Biochemist: How does an antibody grip a site made largely of loops, where nonpolar side chains mix with exposed backbone and acidic groups? That is the problem posed by this RNA-binding S4 domain-containing protein.

The target sequence is: MPIIEFTLAEGSPFIEVNQLLKATGVCDSGGAGKMLVAEGHVSVGGEIETRKTAKIRPGQIVTCGDVRIVVRAS

The starting Fv is: VH: EVQLVESGGGLMRPGGSLKLSCAASGFTFSDHFMSWVRQTPEKRLEWVAYIFVNGRNTYYADTEKGRFTISRDNAKNTLYLQLSSLKIEDTAMYYCVRYKMLFGQWDYWGQGTSVTVSS VL: DIKMTQSPSSMYASLGERVTFTCKASQDISTWLSWFQQRPGKSPKTLIYRASNLADGVPSRFSGSGSGQDYSLTISSLEYEDMGVYFCLQDPDNNVTFGGGTKLELK

Co-folded model of the target and the binder:
Amino acid sequence: MPIIEFTLAEGSPFIEVNQLLKATGVCDSGGAGKMLVAEGHVSVGGEIETRKTAKIRPGQIVTCGDVRIVVRAS
Amino acid sequence: EVQLVESGGGLMRPGGSLKLSCAASGFTFSDHFMSWVRQTPEKRLEWVAYIFVNGRNTYYADTEKGRFTISRDNAKNTLYLQLSSLKIEDTAMYYCVRYKMLFGQWDYWGQGTSVTVSS
Amino acid sequence: DIKMTQSPSSMYASLGERVTFTCKASQDISTWLSWFQQRPGKSPKTLIYRASNLADGVPSRFSGSGSGQDYSLTISSLEYEDMGVYFCLQDPDNNVTFGGGTKLELK
Repeated sequence: MPIIEFTLAEGSPFIEVNQLLKATGVCDSGGAGKMLVAEGHVSVGGEIETRKTAKIRPGQIVTCGDVRIVVRAS
Repeated sequence: EVQLVESGGGLMRPGGSLKLSCAASGFTFSDHFMSWVRQTPEKRLEWVAYIFVNGRNTYYADTEKGRFTISRDNAKNTLYLQLSSLKIEDTAMYYCVRYKMLFGQWDYWGQGTSVTVSS
Repeated sequence: DIKMTQSPSSMYASLGERVTFTCKASQDISTWLSWFQQRPGKSPKTLIYRASNLADGVPSRFSGSGSGQDYSLTISSLEYEDMGVYFCLQDPDNNVTFGGGTKLELK
């Protein structure tokens, strides 16, 4: 699976993890993203993340299943 | 029951264009990553492209990059592959494949549609 | 690109034998490997995903193992219906590649 580079919106210091999963097409809704997180399918920096709306900042790497997302500043 | 039915294959000349379709049923199409895989006359399997659930993230094998476009219509439960600038080496059986991203599982393959490119 | 090497290109075995297929990656693929069976005239069918997980409906005589660059598929006791071509696939990165396949024929 590819490494996706996700660029934050201008002026935004972070994106919530569930919204990141939606925005990158890993899932089709923010609610589906929350469920993926709550079920333990998502890691941030190599550690499982269970906080459904955890803030993801530039330089962090999010993984879900076969997908890896690198978050970058705008 | 899960079904993936490819169509749109045919006999083409080099440089031609063709659009393949895959009709999906028996599952929630919009929840699944989808892919095209082809099998050459020599029986080699070659990945062509895959597409995320929202249709905006797409990835292509290097050999087809710039010539092929994968797309999906989630309202119609249909996956597409636009083939352009066809070459003889694009001759293959083209399979529509469902991909379960959470498990790394290529879990259901269609019957395929045949594309032949010859002079 | 990550190359997947399957050898030999064909092998012969008798019913009831233990058969092992091998697949070698050109670099570490961290168990993101699948095994497929293709019978003549049919579409490929998934046997194993993530190196060692048996897909639904696949007989328990099939098993997968391996890590890093080296992976194996084993049939514990060969049955007639197991004849066909076996492919491996890797997908840990932006590059999805198949092995060249190993054809299994009845001795």

Structural biologist: Every structure and outcome here is computed, with no experimental measurement behind it. Numbering is sequential along each chain. HC and LC mark the antibody's heavy and light chains, and unmarked residues belong to the target. Each variant is compared with the parent sequence, the best design so far.

Biochemist: Is HC V53S, in CDR-H2, better, worse or the same for binding?

Structural biologist: Worse, by prediction. The valine packs against G25 and C27, and its backbone hydrogen-bonds to that of G25. With serine, no reliable binding mode emerges. Serine could make the same backbone bond, so the nonpolar packing probably matters.

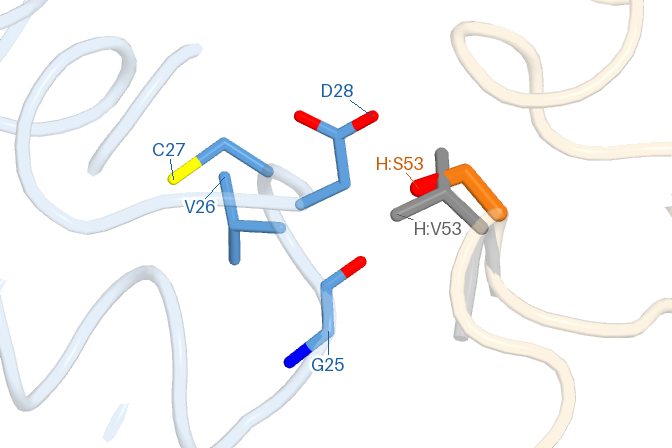
HC V53S is overlaid on the parent's pose near G25, C27 and D28, with the old side chain gray, the new one orange and target residues blue. In every panel, a dashed line is a polar contact in that particular model; the description keeps to bonds found in a majority of the models.

Biochemist: Does LC D91H, in CDR-L3, weaken binding?

Structural biologist: No, it is predicted to strengthen it. The aspartate makes a backbone hydrogen bond with M1 but sits near the like charge of D66. Histidine lacks that bond here and only grazes D66, so the gain likely comes from relieving repulsion. This edit joins the parent sequence.

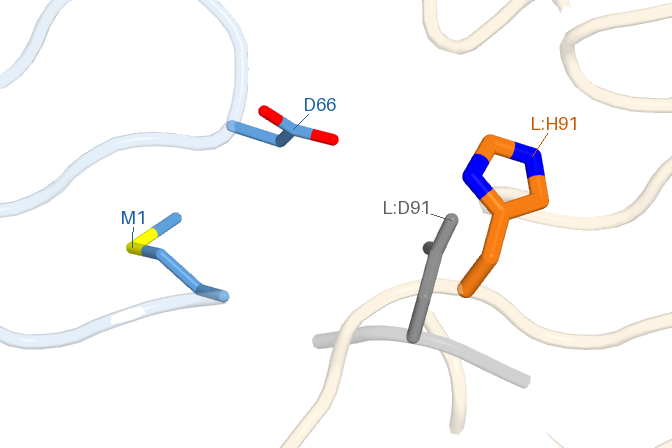
LC D91H is shown with M1 and D66.

Biochemist: Is HC L102S, in CDR-H3, an improvement or a regression?

Structural biologist: A large predicted regression. Leucine rests against L36 and H41, while the serine variant cannot be placed with confidence. A small hydroxyl side chain is presumably poor cover for that patch.

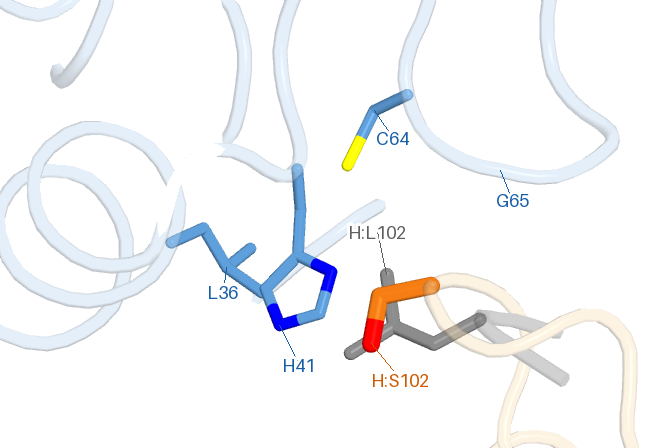
HC L102S is shown with L36, H41, C64 and G65.

Biochemist: Summarise the binding consequence of HC F52I/L102I.

Structural biologist: Greatly reduced binding, in the model. HC F52, in CDR-H2, lies against P2, I4, G25 and V67, and HC L102 against L36 and H41. The double isoleucine variant has no dependable pose. Both positions stay nonpolar, which suggests a problem of shape, but this pair cannot tell us where.

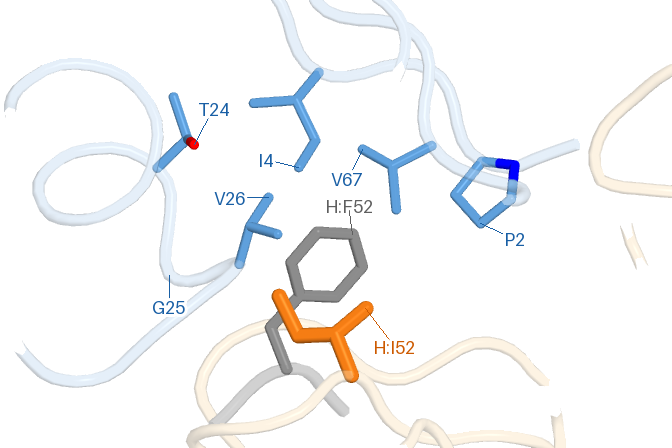
The HC F52I edit is shown with P2, I4, G25 and V67.

Biochemist: Does HC N54M, in CDR-H2, compromise binding?

Structural biologist: Yes, it is expected to. Asparagine packs against G25, and methionine keeps that contact while reaching D28. Placing a nonpolar chain beside a carboxylate may cost more than the added contact returns.

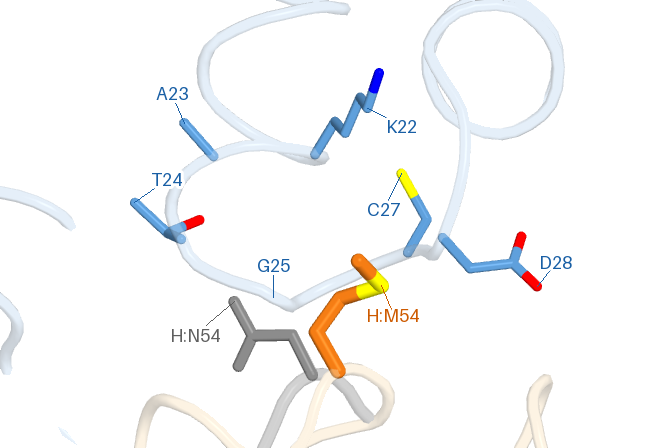
HC N54M is shown with A23, G25 and D28.

Biochemist: Is HC Y99L, in CDR-H3, better, worse or the same?

Structural biologist: Far worse, as predicted. Tyrosine both packs against D66 and hydrogen-bonds to it. Leucine is shorter, its side chain cannot donate a hydrogen bond, and the modelled complex becomes uncertain.

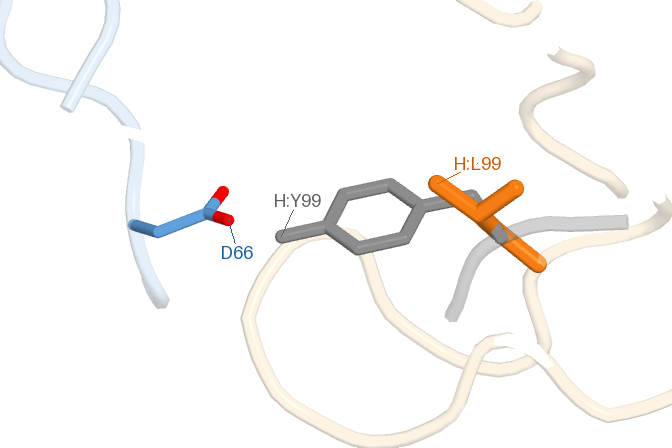
HC Y99L is overlaid on the parent's pose beside D66.

Biochemist: Does HC Y99R weaken binding?

Structural biologist: Yes, sharply, according to the prediction. Arginine could in principle pair with D66, yet no credible pose replaces the one tyrosine supports. Taken with leucine, this suggests that the position needs a rigid ring holding a donor in place, and that opposite charge is not enough.

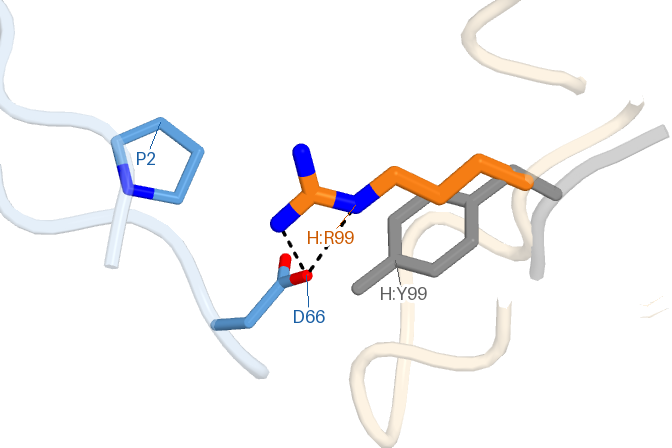
HC Y99R is shown with P2 and D66.

Biochemist: Is HC S30G, in CDR-H1, an improvement or a regression?

Structural biologist: Neither; it is predicted to perform about on par. Serine and glycine both just brush D28, so there seems little to lose. HC F52 also slips off P2 without evident cost. The parent keeps its serine.

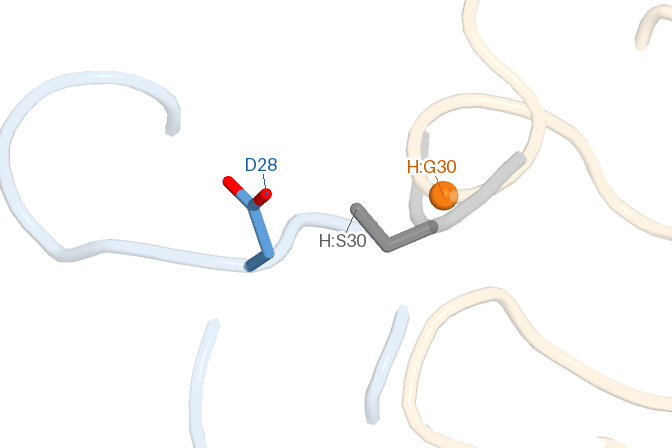
HC S30G is shown with D28.

Biochemist: What is the consequence of HC F52I on its own?

Structural biologist: Greatly reduced predicted binding. The ring's packing against P2, I4, G25 and V67 gives way to an unresolved binding mode. This edit is therefore sufficient to sink the earlier pair, leaving the effect of HC L102I unknown. Isoleucine's branch next to the backbone may fit poorly here.

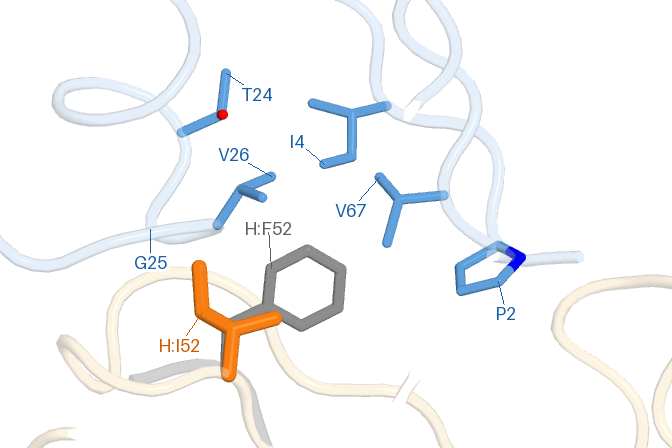
HC F52I is overlaid on the parent's pose near P2, I4, G25 and V67.

Biochemist: Does LC D93S, in CDR-L3, compromise binding?

Structural biologist: No, it roughly matches the parent in the prediction. Aspartate hardly contacts M1, whereas serine makes a backbone-to-backbone hydrogen bond with it. That bond needs no particular side chain and brings no clear gain, so aspartate stays.

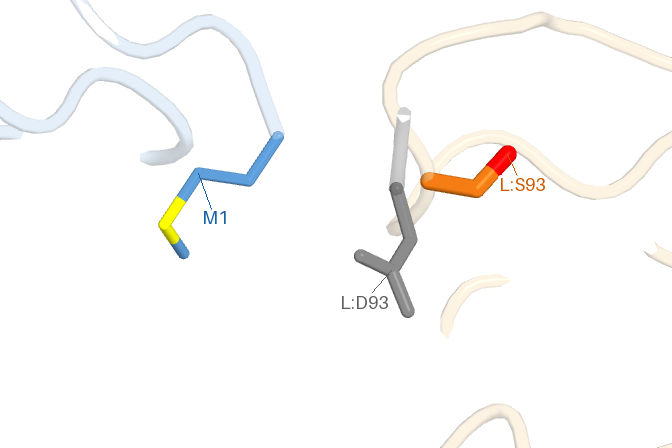
LC D93S is shown with M1.

Biochemist: Is HC M101L, in CDR-H3, better, worse or the same?

Structural biologist: Predicted to be worse. In the current parent, methionine packs against C64, while leucine meets G65 and V67 instead. The longer, flexible, unbranched chain probably reaches a spot that leucine cannot.

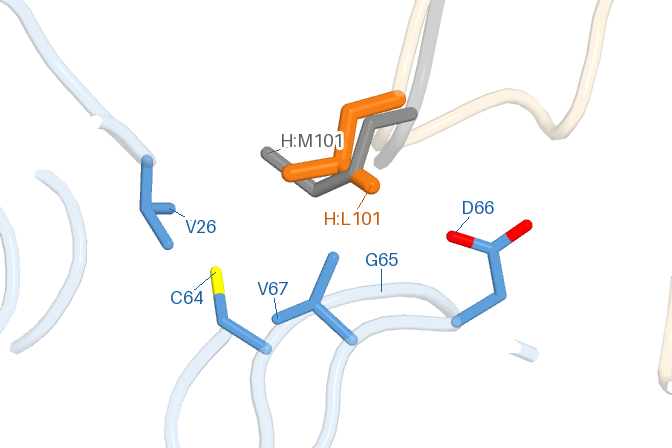
HC M101L is shown with C64, G65 and V67.

Biochemist: Does HC L102N weaken binding?

Structural biologist: Yes, the predicted loss is large. Asparagine is close to leucine in size, yet it yields no trustworthy pose in place of the packing on L36 and H41. That points to a need for nonpolar surface as well as bulk.

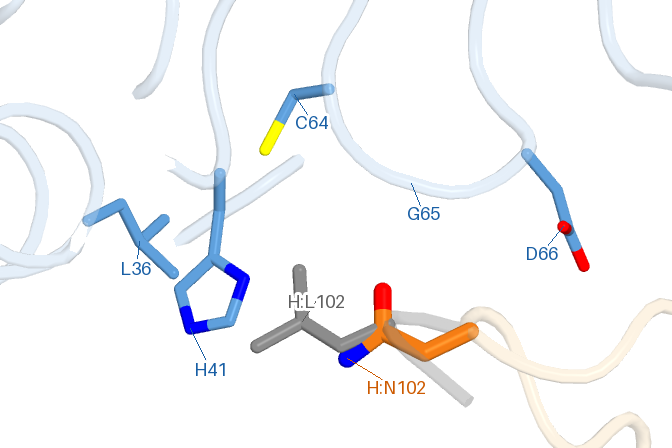
HC L102N is shown with L36, H41 and C64.

Biochemist: Is HC L102G an improvement or a regression?

Structural biologist: A severe regression, as computed. Glycine leaves no side chain to meet L36 and H41 and may also loosen the loop. As with serine and asparagine, the antibody finds no convincing placement.

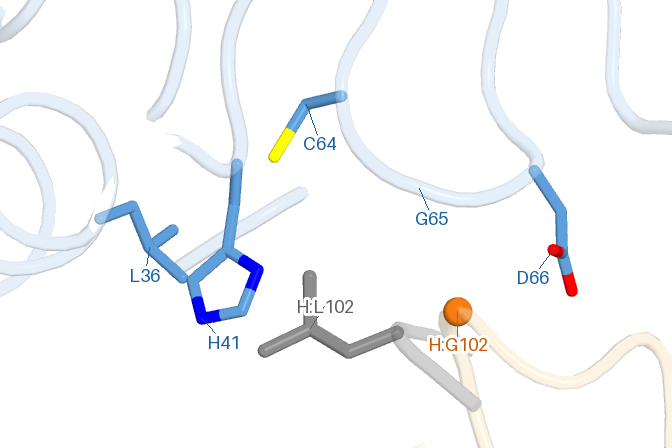
HC L102G is shown with L36, H41 and C64.

Biochemist: Summarise the consequence of HC N57T/LC W32Y, in CDR-H2 and CDR-L1.

Structural biologist: Greatly enhanced binding is predicted. At HC 57, threonine keeps the hydrogen bond to the T24 backbone but gives up asparagine's contact with I4. At LC 32, tryptophan lies against G65 and D66, whereas tyrosine packs on M1.

Elsewhere, HC Y99 gains packing on P2, HC M101 on V26 and LC N94 on I3. HC Y59 leaves P2, and LC P92 loses a backbone bond with M1. The interface appears to reseat, and neither edit can be credited alone. Both enter the parent sequence.

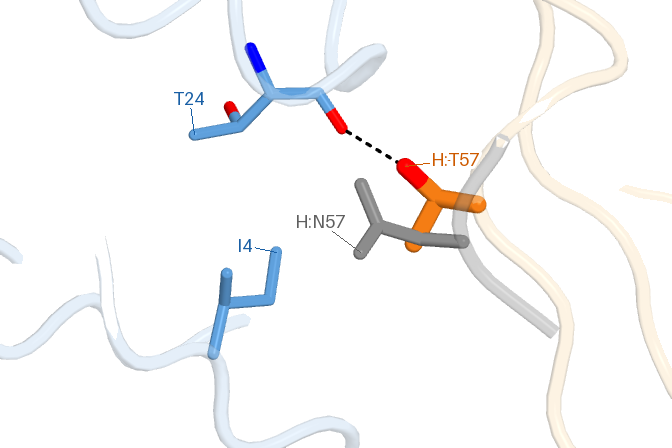
The HC N57T edit is shown with I4 and T24.

Biochemist: Does HC F33E, in CDR-H1, compromise binding?

Structural biologist: Yes, badly, in the model. Phenylalanine covers V26 and V67, and the glutamate variant has no well-defined pose. Burying a carboxylate against two valines would cost its hydration with no partner to compensate.

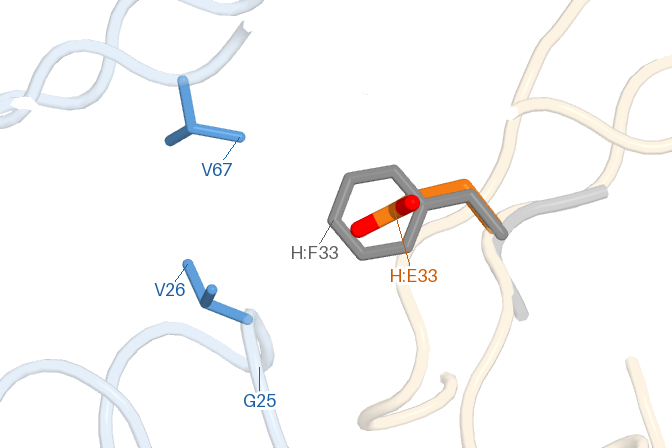
HC F33E is overlaid on the parent's pose near G25, V26 and V67.

Biochemist: Is HC F52L better, worse or the same?

Structural biologist: Better, by prediction. Phenylalanine now touches P2, I4, G25, V26 and V67, while leucine keeps only P2 and G25. However, HC S30 gains a hydrogen bond to D28, HC N54 gains one to the A23 backbone, and HC Y59 returns to P2. HC Y99 loses P2, and HC L102 loses L36.

The smaller side chain may let neighbouring residues settle closer. The ring is evidently dispensable, and leucine branches farther from the backbone than isoleucine, which could explain the contrast, although the parents differ too. This edit is kept.

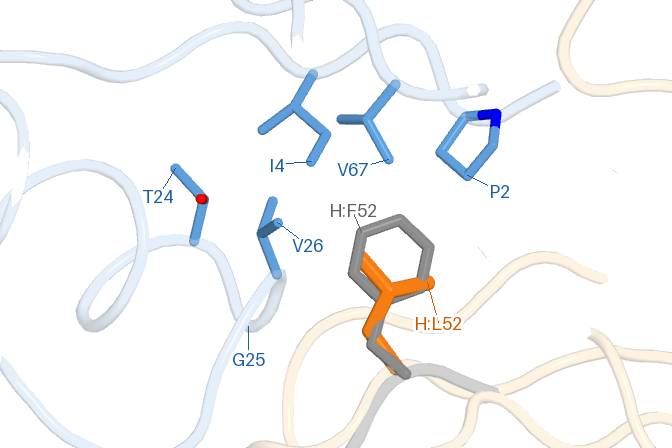
HC F52L is shown with P2, I4, G25, V26 and V67.

Biochemist: Which design is best overall?

Structural biologist: The one carrying HC F52L/N57T and LC W32Y/D91H. Its predicted binding is far better than that of the starting Fv, and its interface is modelled with confidence.

Its sequence is: VH: EVQLVESGGGLMRPGGSLKLSCAASGFTFSDHFMSWVRQTPEKRLEWVAYILVNGRTTYYADTEKGRFTISRDNAKNTLYLQLSSLKIEDTAMYYCVRYKMLFGQWDYWGQGTSVTVSS VL: DIKMTQSPSSMYASLGERVTFTCKASQDISTYLSWFQQRPGKSPKTLIYRASNLADGVPSRFSGSGSGQDYSLTISSLEYEDMGVYFCLQHPDNNVTFGGGTKLELK

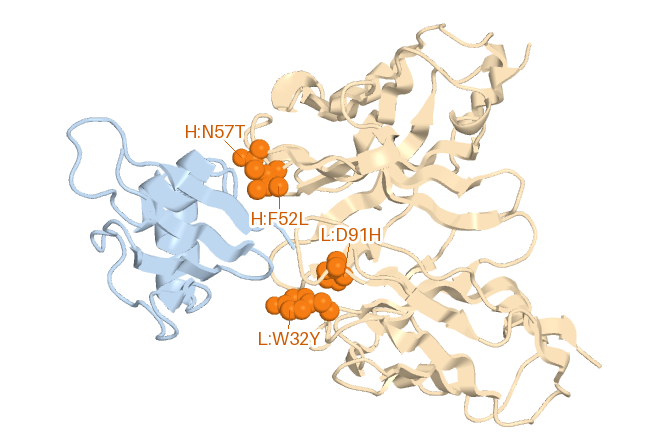
The whole final complex is shown with the target pale blue, the binder pale orange and the changed side chains as orange spheres.

Biochemist: What does this target want from a binder?

Structural biologist: The predictions favor well-shaped nonpolar side chains: phenylalanine at HC 33 over V26 and V67, leucine at HC 52 against P2 and G25, valine at HC 53 against G25 and C27, methionine at HC 101 reaching C64, and leucine at HC 102 beside H41.

They also favor hydrogen bonds from tyrosine at HC 99 to D66, from asparagine at HC 54 to the A23 backbone, and from CDR-L3 to the backbone of M1 and I3. Histidine is preferred to aspartate at LC 91, and threonine at HC 57 with tyrosine at LC 32 is supported as a pair. HC 30 and LC 93 tolerate the edits tried.

On these predictions, avoid an acid near D66 or against the valines, serine at HC 53, and polar or tiny residues at HC 102. Avoid also isoleucine at HC 52, methionine at HC 54, leucine at HC 101, and leucine or arginine at HC 99.